Researcher: The target is a bacterial BFD-like [2Fe-2S]-binding domain-containing protein: MNEAEIIEGLKVVCICKGIRRRTFLNLVAAGTRTLPELQKATGAGSGPCGGRRCTPRLQELLASLEDLGSSTAEESL

The starting antibody Fv is: VH: QVQLQESGGGLVQPRGSLKLSCAASGFTFSDYFMNWVRQAPGKGLEWVARINKKSKSYATYYADSVRDRFTISRDDSQSMLYLQMNNLKTEDTGIYYCVRFGFISGRDYWGQGTTLTVSS VL: DIQLTQSPSSLAVSAGEKVTMNCKSSQNIYSAYYLLNLLAWYRQKPGQSPKLLIYWASLRASGVPDRFTGSGSGTDFTLTISSVQAEDLAVYYCKQFYSTPTFGGGTKLEIK

Predicted starting complex, target first:
């Protein structure tokens, strides 16, 4: 695992709740795969911003996972 | 209900050409990348080509075995996927599947396949 | 290209027995960017199109019975069928999508 990949996992996706990208990815790997399920499991979208900033970022992450077979993982970096 | 239906297979001589089609229904076709996968008689599966969706500029990818001979394309307005196959070889013989892989949903969709036979 | 080597090439077991089959990748297919092993397992029954069984090495696809279990990481992956049934007569393929997709050569499962 290279340094860029470690840093990417540590990036905050939900600023209001302080939820990192790797937290969502671990849930997806365990079978939690929809926006409502991820929000319920983490509290994303329930903070002071009402999900205004984090919901689009989480939707983008889920879209990238749906597209995963369309390019290599190395190209996604 | 997602459905994929391939057509256009047949018997072709070596060095010949053939175009396969896949009609898609039951989903917003333009939102998904699409693939061709083939299977030679009595053999395993081989991925052939992929075409990305509109938001990814329809980028195309090919297996080395078919690069420069096959062209994948799509028509989003008609929900059609195509595979133009040129300079065909006997090794290209097999069943060709139209496939939508679905990694986040946990569901793939495969057509029933169309058969290409390349024989002199 | 990433090569996948499946073993055994074929096996025959009695109904109710446990079956284990292996898929070995020529290189590491764990994505640290997504925290996922980019491997899937497929079942192809005679005369049918392939059907997805397992994705991301260990998650069962929709409608797949829990007797099918995927495990492993990195380069070594395993599909286990805890109690084989007659309907499991098929060829099983692994597929990687870390790079240009490739399939393993398949494991043919026969029921005695």
């Amino acid at each position: 695992m290279n340094e860029a990949e470690i840093i990417e996992g540590l990036k905050v996706v939900c600023i209001c709740k302080g939820i990192r990208r790797r937290t969502f990815l671990n849930l997806v790997a365990a079978g939690t795969r929809t926006l409502p399920e991820l929000q319920k499991a983490t509290g994303a979208g329930s903070g002071p911003c009402g999900g205004r900033r984090c919901t689009p970022r989480l939707q983008e992450l889920l879209a990238s996972l749906e597209d995963l077979g369309s390019s290599t993982a190395e190209e996604s970096l | 209900q997602v459905q994929l239906q391939e057509s256009g297979g047949g018997l072709v001589q070596p060095r010949g050409s053939l175009k396969l089609s896949c009609a898609a229904s039951g989903f917003t076709f333009s939102d998904y990348f699409m693939n061709w996968v083939r299977q030679a008689p009595g053999k395993g599966l081989e991925w052939v080509a992929r075409i990305n969706k509109k938001s990814k500029s329809y980028a195309t990818y090919y297996a080395d075995s078919v690069r420069d001979r096959f062209t994948i394309s799509r028509d989003d307005s008609q929900s059609m996927l195509y595979l133009q196959m040129n300079n065909l070889k006997t090794e290209d013989t097999g069943i060709y599947y139209c496939v939508r892989f679905g990694f986040i949903s946990g569901r793939d969709y495969w057509g029933q396949g169309t058969t290409l036979t390349v024989s002199s | 290209d990433i090569q996948l080597t499946q073993s055994p090439s074929s096996l025959a077991v009695s109904a109710g027995e446990k079956v284990t089959m292996n898929c070995k990748s020529s290189q590491n297919i764990y994505s640290a960017y997504y925290l996922l092993n980019l491997l899937a397992w497929y079942r192809q029954k005679p005369g049918q199109s392939p059907k997805l069984l397992i994705y991301w090495a260990s998650l069962r696809a929709s409608g797949v019975p829990d007797r099918f279990t995927g495990s492993g990481s990195g380069t070594d992956f395993t599909l286990t069928i805890s109690s084989v049934q007659a309907e499991d007569l098929a060829v099983y393929y692994c597929k990687q999508f870390y790079s240009t997709p490739t399939f393993g050569g398949g494991t043919k499962l026969e029921i005695k």

What does the site look like?

Modeller: It is mostly helical. VL covers a hydrophobic patch around target L25, L65 and L68, while VH meets the acidic E66 and D67. Numbering is sequential along each chain, and binder residues carry a VH or VL label. All structures and outcomes here are computed, not measured.

Researcher: What does VL Y34R do?

Modeller: Predicted binding is greatly reduced, and no reliable pose emerges. The tyrosine lies against target L65 and L68 and hydrogen-bonds to S76, so a charged side chain probably suits those leucines poorly. The starting design remains the current lead.

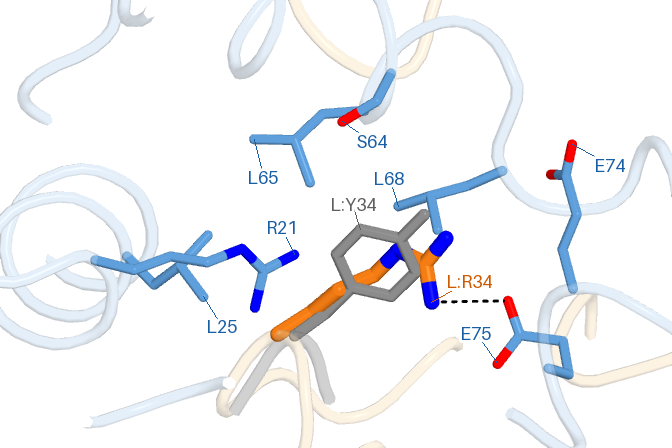
VL Y34R near target L65 and L68, with the old side chain gray, the new one orange and target residues blue. The close-ups each come from a single predicted structure, whose polar contacts are dashed; the description keeps to bonds found in a majority of the models.

Researcher: And VL Y34F with VH G102N?

Modeller: The modelled interaction gets weaker, so neither is kept. Phenylalanine stays against the target leucines but loses the hydrogen bond to S76. VH N102, like the glycine, only grazes target E66, while VH I104 loses its backbone bond to that residue. Either replacement could be responsible.

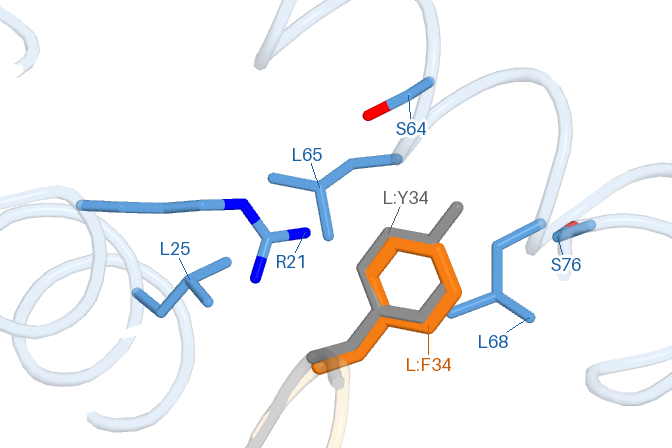
VL Y34F with target S64, L65, L68 and S76.

Researcher: What about VL Y34I and VL W56F?

Modeller: This design is predicted to bind more weakly and is dropped. Its pose is too uncertain to read. Both replacements shrink aromatic side chains, one on target L65 and L68 and the other on V28, which may leave the patch less well covered.

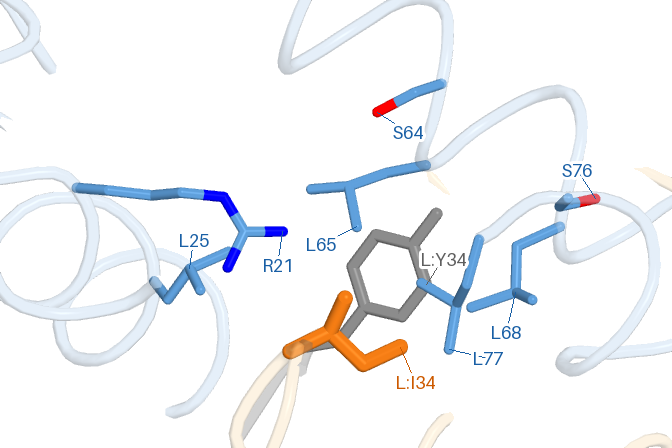
VL Y34I with target L65, L68 and S76.

Researcher: How does VH I104G with VL Y33R fare?

Modeller: Predicted binding is essentially unchanged, and the current lead stays. Glycine gives up side-chain contact with target R33, L65 and E66 but keeps the backbone bond to E66. The arginine retains the backbone bond to target R21, and adds a salt bridge to E8 and a bond to the S76 backbone. Gains and losses may cancel.

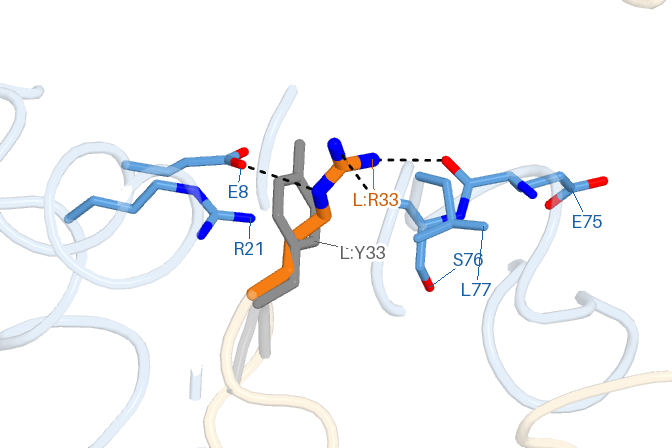
VL Y33R with target E8, R21 and S76.

Researcher: Suppose we combine VH N52I with VL Y34D, L36I and Y98D?

Modeller: The modelled interaction gets much weaker, with no dependable pose, and all are discarded. Aspartates replace tyrosines that touch the target leucines and E74, plausibly putting negative charge beside hydrophobic and acidic surfaces. No single replacement can be blamed.

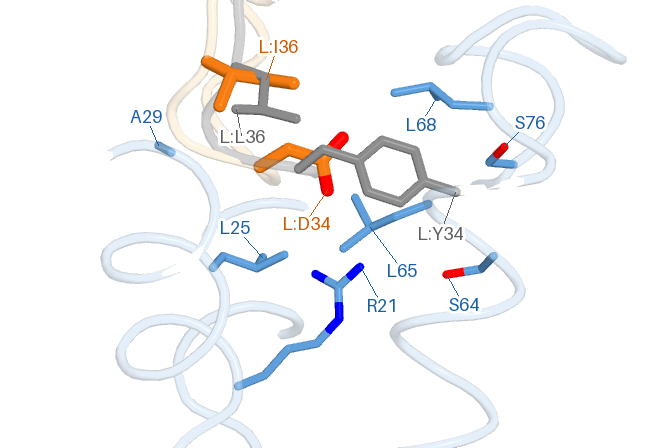
VL Y34D and L36I laid onto the earlier design's pose, with target A29, L65 and L68.

Researcher: What happens with VH F33E?

Modeller: Predicted binding stays about level, so it is not adopted. Phenylalanine rests on target D67 and S70. Glutamate keeps the S70 contact and hydrogen-bonds to S71, but repulsion from nearby D67 may offset that gain.

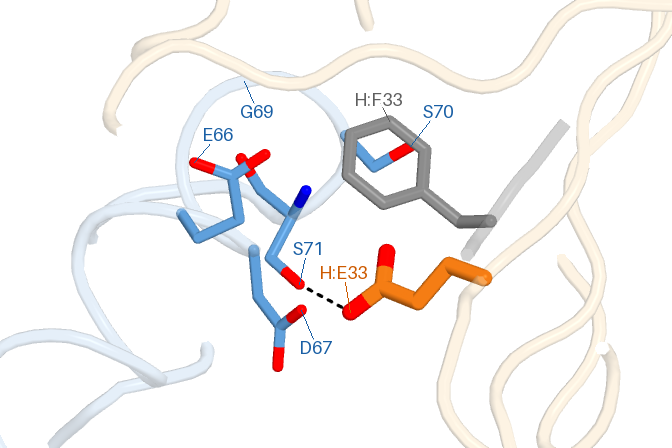
VH F33E with target D67, S70 and S71.

Researcher: And VL A32S, L35G, L59R and Y98I together?

Modeller: Predicted binding is sharply reduced, and the current lead holds. The pose is unreliable, so any explanation is tentative. Glycine removes a leucine that touches target R22 and L25, and arginine replaces another on A29 and G31, potentially costing hydrophobic contact.

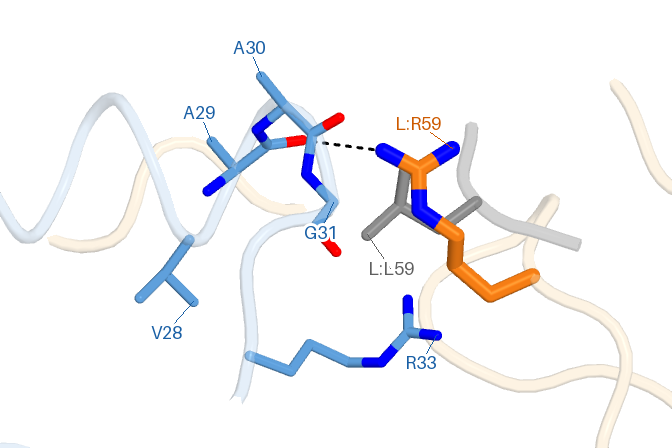
VL L59R with target A29, G31 and R33.

Researcher: What do VH G106R and VL T100N bring?

Modeller: The design is predicted to bind more tightly and becomes the current lead. The arginine reaches target R33 despite their like charges, where glycine has no lasting contact. VL N100 only brushes target T72, as threonine does. Elsewhere, VH N52 gains a bond to the target S70 backbone, while VL Y55 loses one to R33. These contacts do not clearly explain the gain.

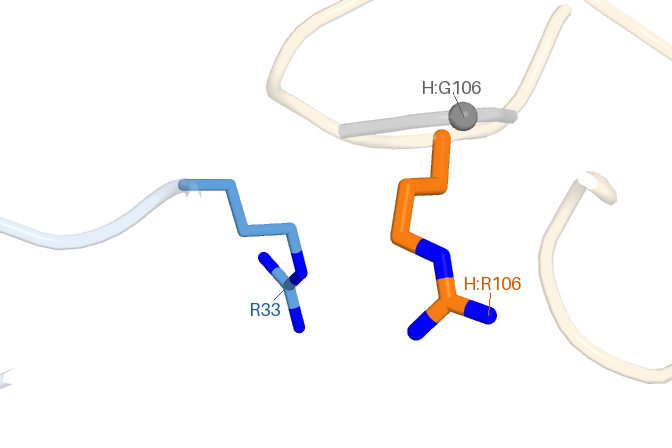
VH G106R with target R33.

Researcher: What about VL A32G?

Modeller: Predicted binding is improved, and the replacement is carried forward. Alanine sits against target M1 and E5, whereas glycine hardly reaches them, and VL L35 now contacts M1. Removing the methyl group may let the loop settle better against the target's N-terminus.

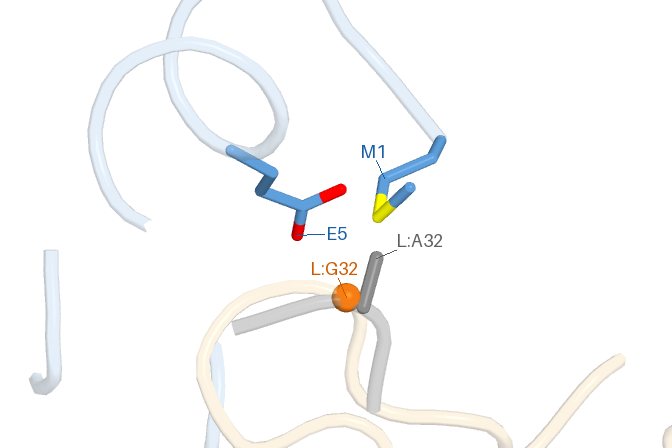
VL A32G with target M1 and E5.

Researcher: How about VH R107K with VL F97H?

Modeller: The modelled interaction gets stronger, and both join the current lead. Histidine keeps phenylalanine's contact with target L68, and neither residue at VH 107 steadily touches the target. The gains appear elsewhere: VH N52 bonds to target S70, VH F103 meets E66 and VH I104 meets L62. The effect may be indirect, and the credit cannot be divided.

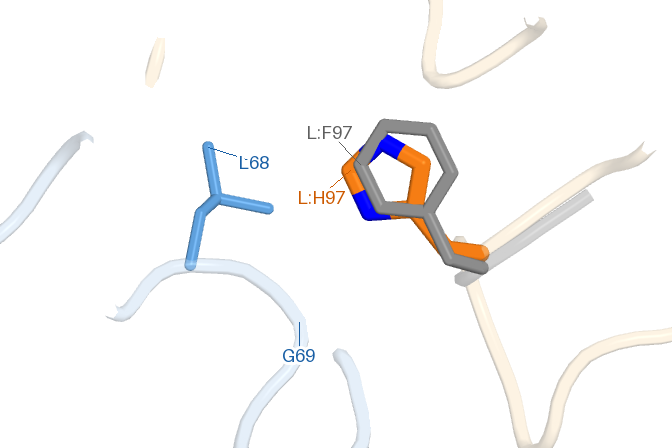
VL F97H with target L68 and G69.

Researcher: Does VL I29V matter?

Modeller: Predicted binding is effectively unchanged, and isoleucine stays. Neither side chain holds a contact with the target, so losing a methyl group probably matters little.

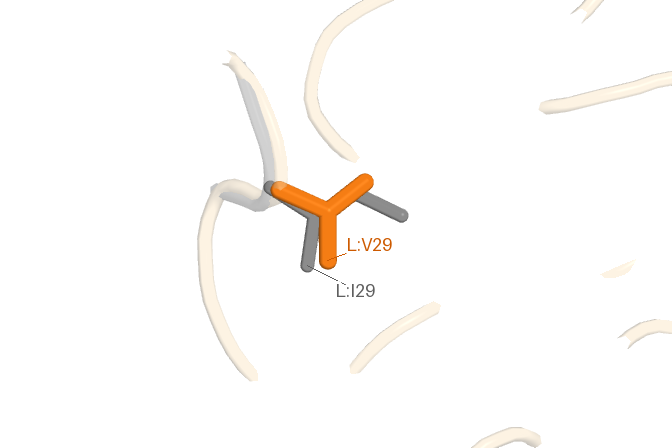
VL I29V, with no target residue close enough to draw.

Researcher: What comes of VH F33H, N52K, I104G and D108L?

Modeller: Predicted binding is improved, making this the current lead. Histidine hydrogen-bonds to target D67, which phenylalanine merely rests against. Lysine trades asparagine's bonds to target S70 for a salt bridge with E75, and VH R50 also pairs with E75. Glycine abandons isoleucine's contacts with target R33, L62, L65 and E66, while VH 108 stays out of contact. A better match to the acidic surface is a plausible cause, though no replacement is isolated.

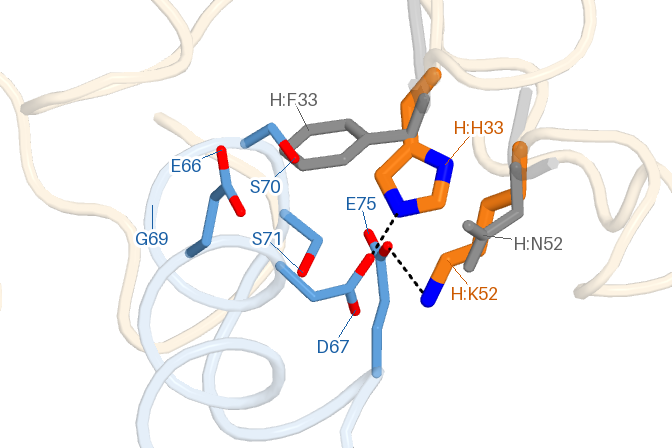
VH F33H and N52K with target D67, S70 and E75.

Researcher: And VH G102N with VL L36V?

Modeller: This design is predicted to bind far more weakly and is set aside. Valine still touches target A29. Asparagine bonds to the target E66 backbone, where glycine only skims G69 and S70, but VH R106 loses the salt bridge it makes to E66 in the current lead. That loss may outweigh the new bond, although the shorter valine could also contribute.

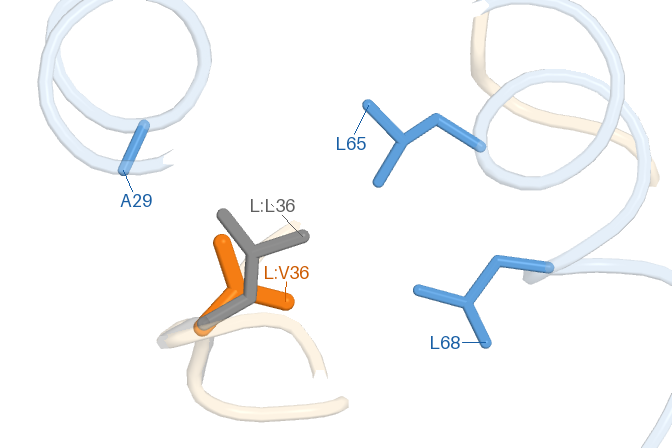
VL L36V with target A29, L65 and L68.

Researcher: What about VH F103H with VL H97S?

Modeller: The modelled interaction holds steady, and neither is taken up. Both rings at VH 103 lie on target G69. Serine loses histidine's contact with target L68 and its bonds to the L68 and S71 backbones, but keeps the backbone pairing with A73, which may matter more.

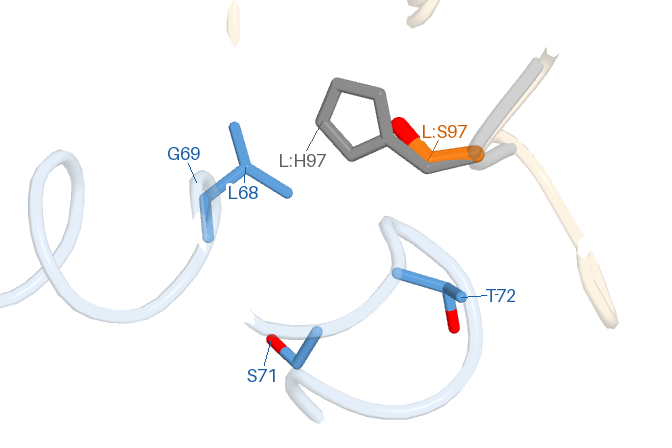
VL H97S with target L68, G69 and S71.

Researcher: How does VL Y55F compare?

Modeller: Predicted binding is about the same, so tyrosine remains. The ring still lies against target R33 without the hydroxyl's hydrogen bond, suggesting that this bond adds little.

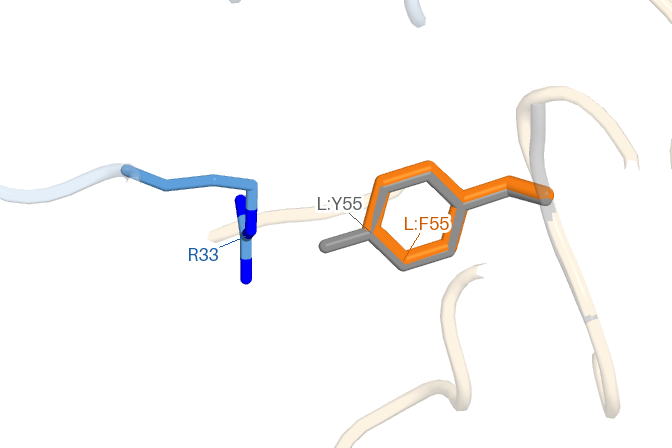
VL Y55F with target R33.

Researcher: And VL S31L?

Modeller: There is no real change in predicted binding, and serine is retained. Leucine reaches target L68 and A73, whereas serine scarcely meets A73. However, VL W56 loses contact with target V28 and L68, so packing seems to be redistributed with no net benefit.

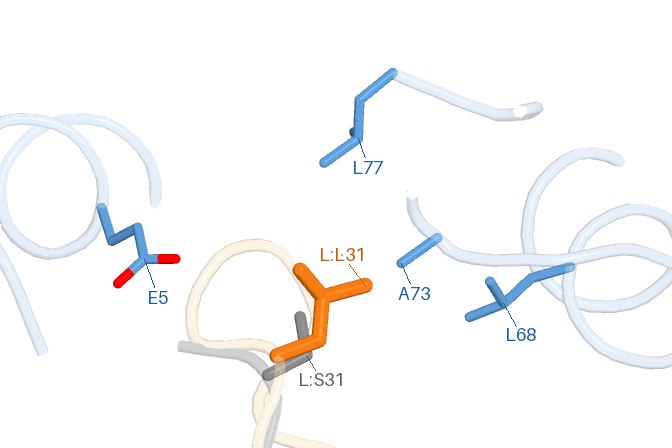
VL S31L with target L68 and A73.

Researcher: What happens with VL G32S and Y33R?

Modeller: The modelled interaction gets much weaker, and both are rejected. Serine contacts target M1 and bonds to E5, but VL L35 loses M1, reversing its gain with glycine. Arginine keeps the backbone bond to target R21, yet loses tyrosine's packing on E8 and R21 and forms no salt bridge this time. Crowding at VL 32 could contribute, but the effects cannot be separated.

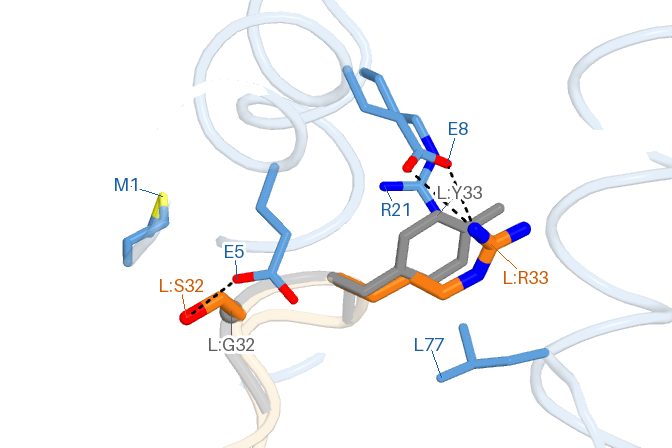
VL G32S and Y33R with target M1, E5, E8 and R21.

Researcher: Which design is best overall?

Modeller: The one carrying VH F33H, N52K, I104G, G106R, R107K and D108L, with VL A32G, F97H and T100N. It is predicted to bind far more tightly than the start, with a confidently modelled interface. Its sequence is: VH: QVQLQESGGGLVQPRGSLKLSCAASGFTFSDYHMNWVRQAPGKGLEWVARIKKKSKSYATYYADSVRDRFTISRDDSQSMLYLQMNNLKTEDTGIYYCVRFGFGSRKLYWGQGTTLTVSS VL: DIQLTQSPSSLAVSAGEKVTMNCKSSQNIYSGYYLLNLLAWYRQKPGQSPKLLIYWASLRASGVPDRFTGSGSGTDFTLTISSVQAEDLAVYYCKQHYSNPTFGGGTKLEIK

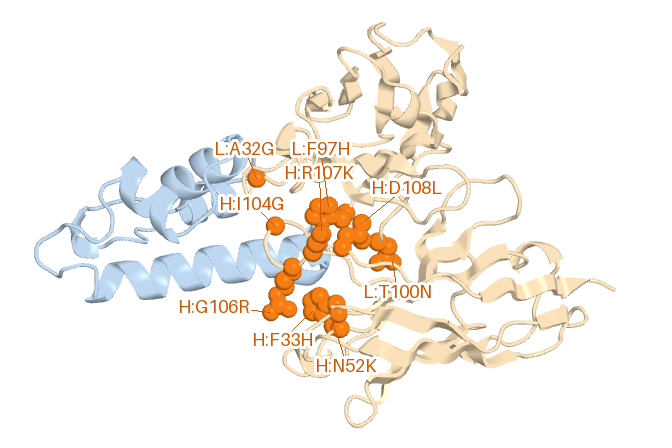
The whole final complex, with the target pale blue, the binder pale orange and side chains that differ from the start as orange spheres.

Researcher: So what does this target want from a binder?

Modeller: The predictions favor large aromatic and aliphatic side chains on its hydrophobic patch: VL Y34 and W56 over target L65 and L68, with VL L35 on L25 and VL L36 on A29. Glycine is preferred at VL 32, beside the target's N-terminus, and VL 97 and 98 pair with the target backbone at A73 and E74.

On the acidic side, they favor positive or hydrogen-bonding partners: VH H33 and K53 for target D67, VH R50 and K52 for E75, and VH R106 for E66. The new residues there arrive in combinations, so their individual worth is uncertain.

Avoid replacing VL Y34, especially with a charged residue, and be wary of VH G102N or of restoring a side chain at VL 32. An added hydrogen bond or hydrophobic contact need not improve predicted binding when neighbouring contacts are lost.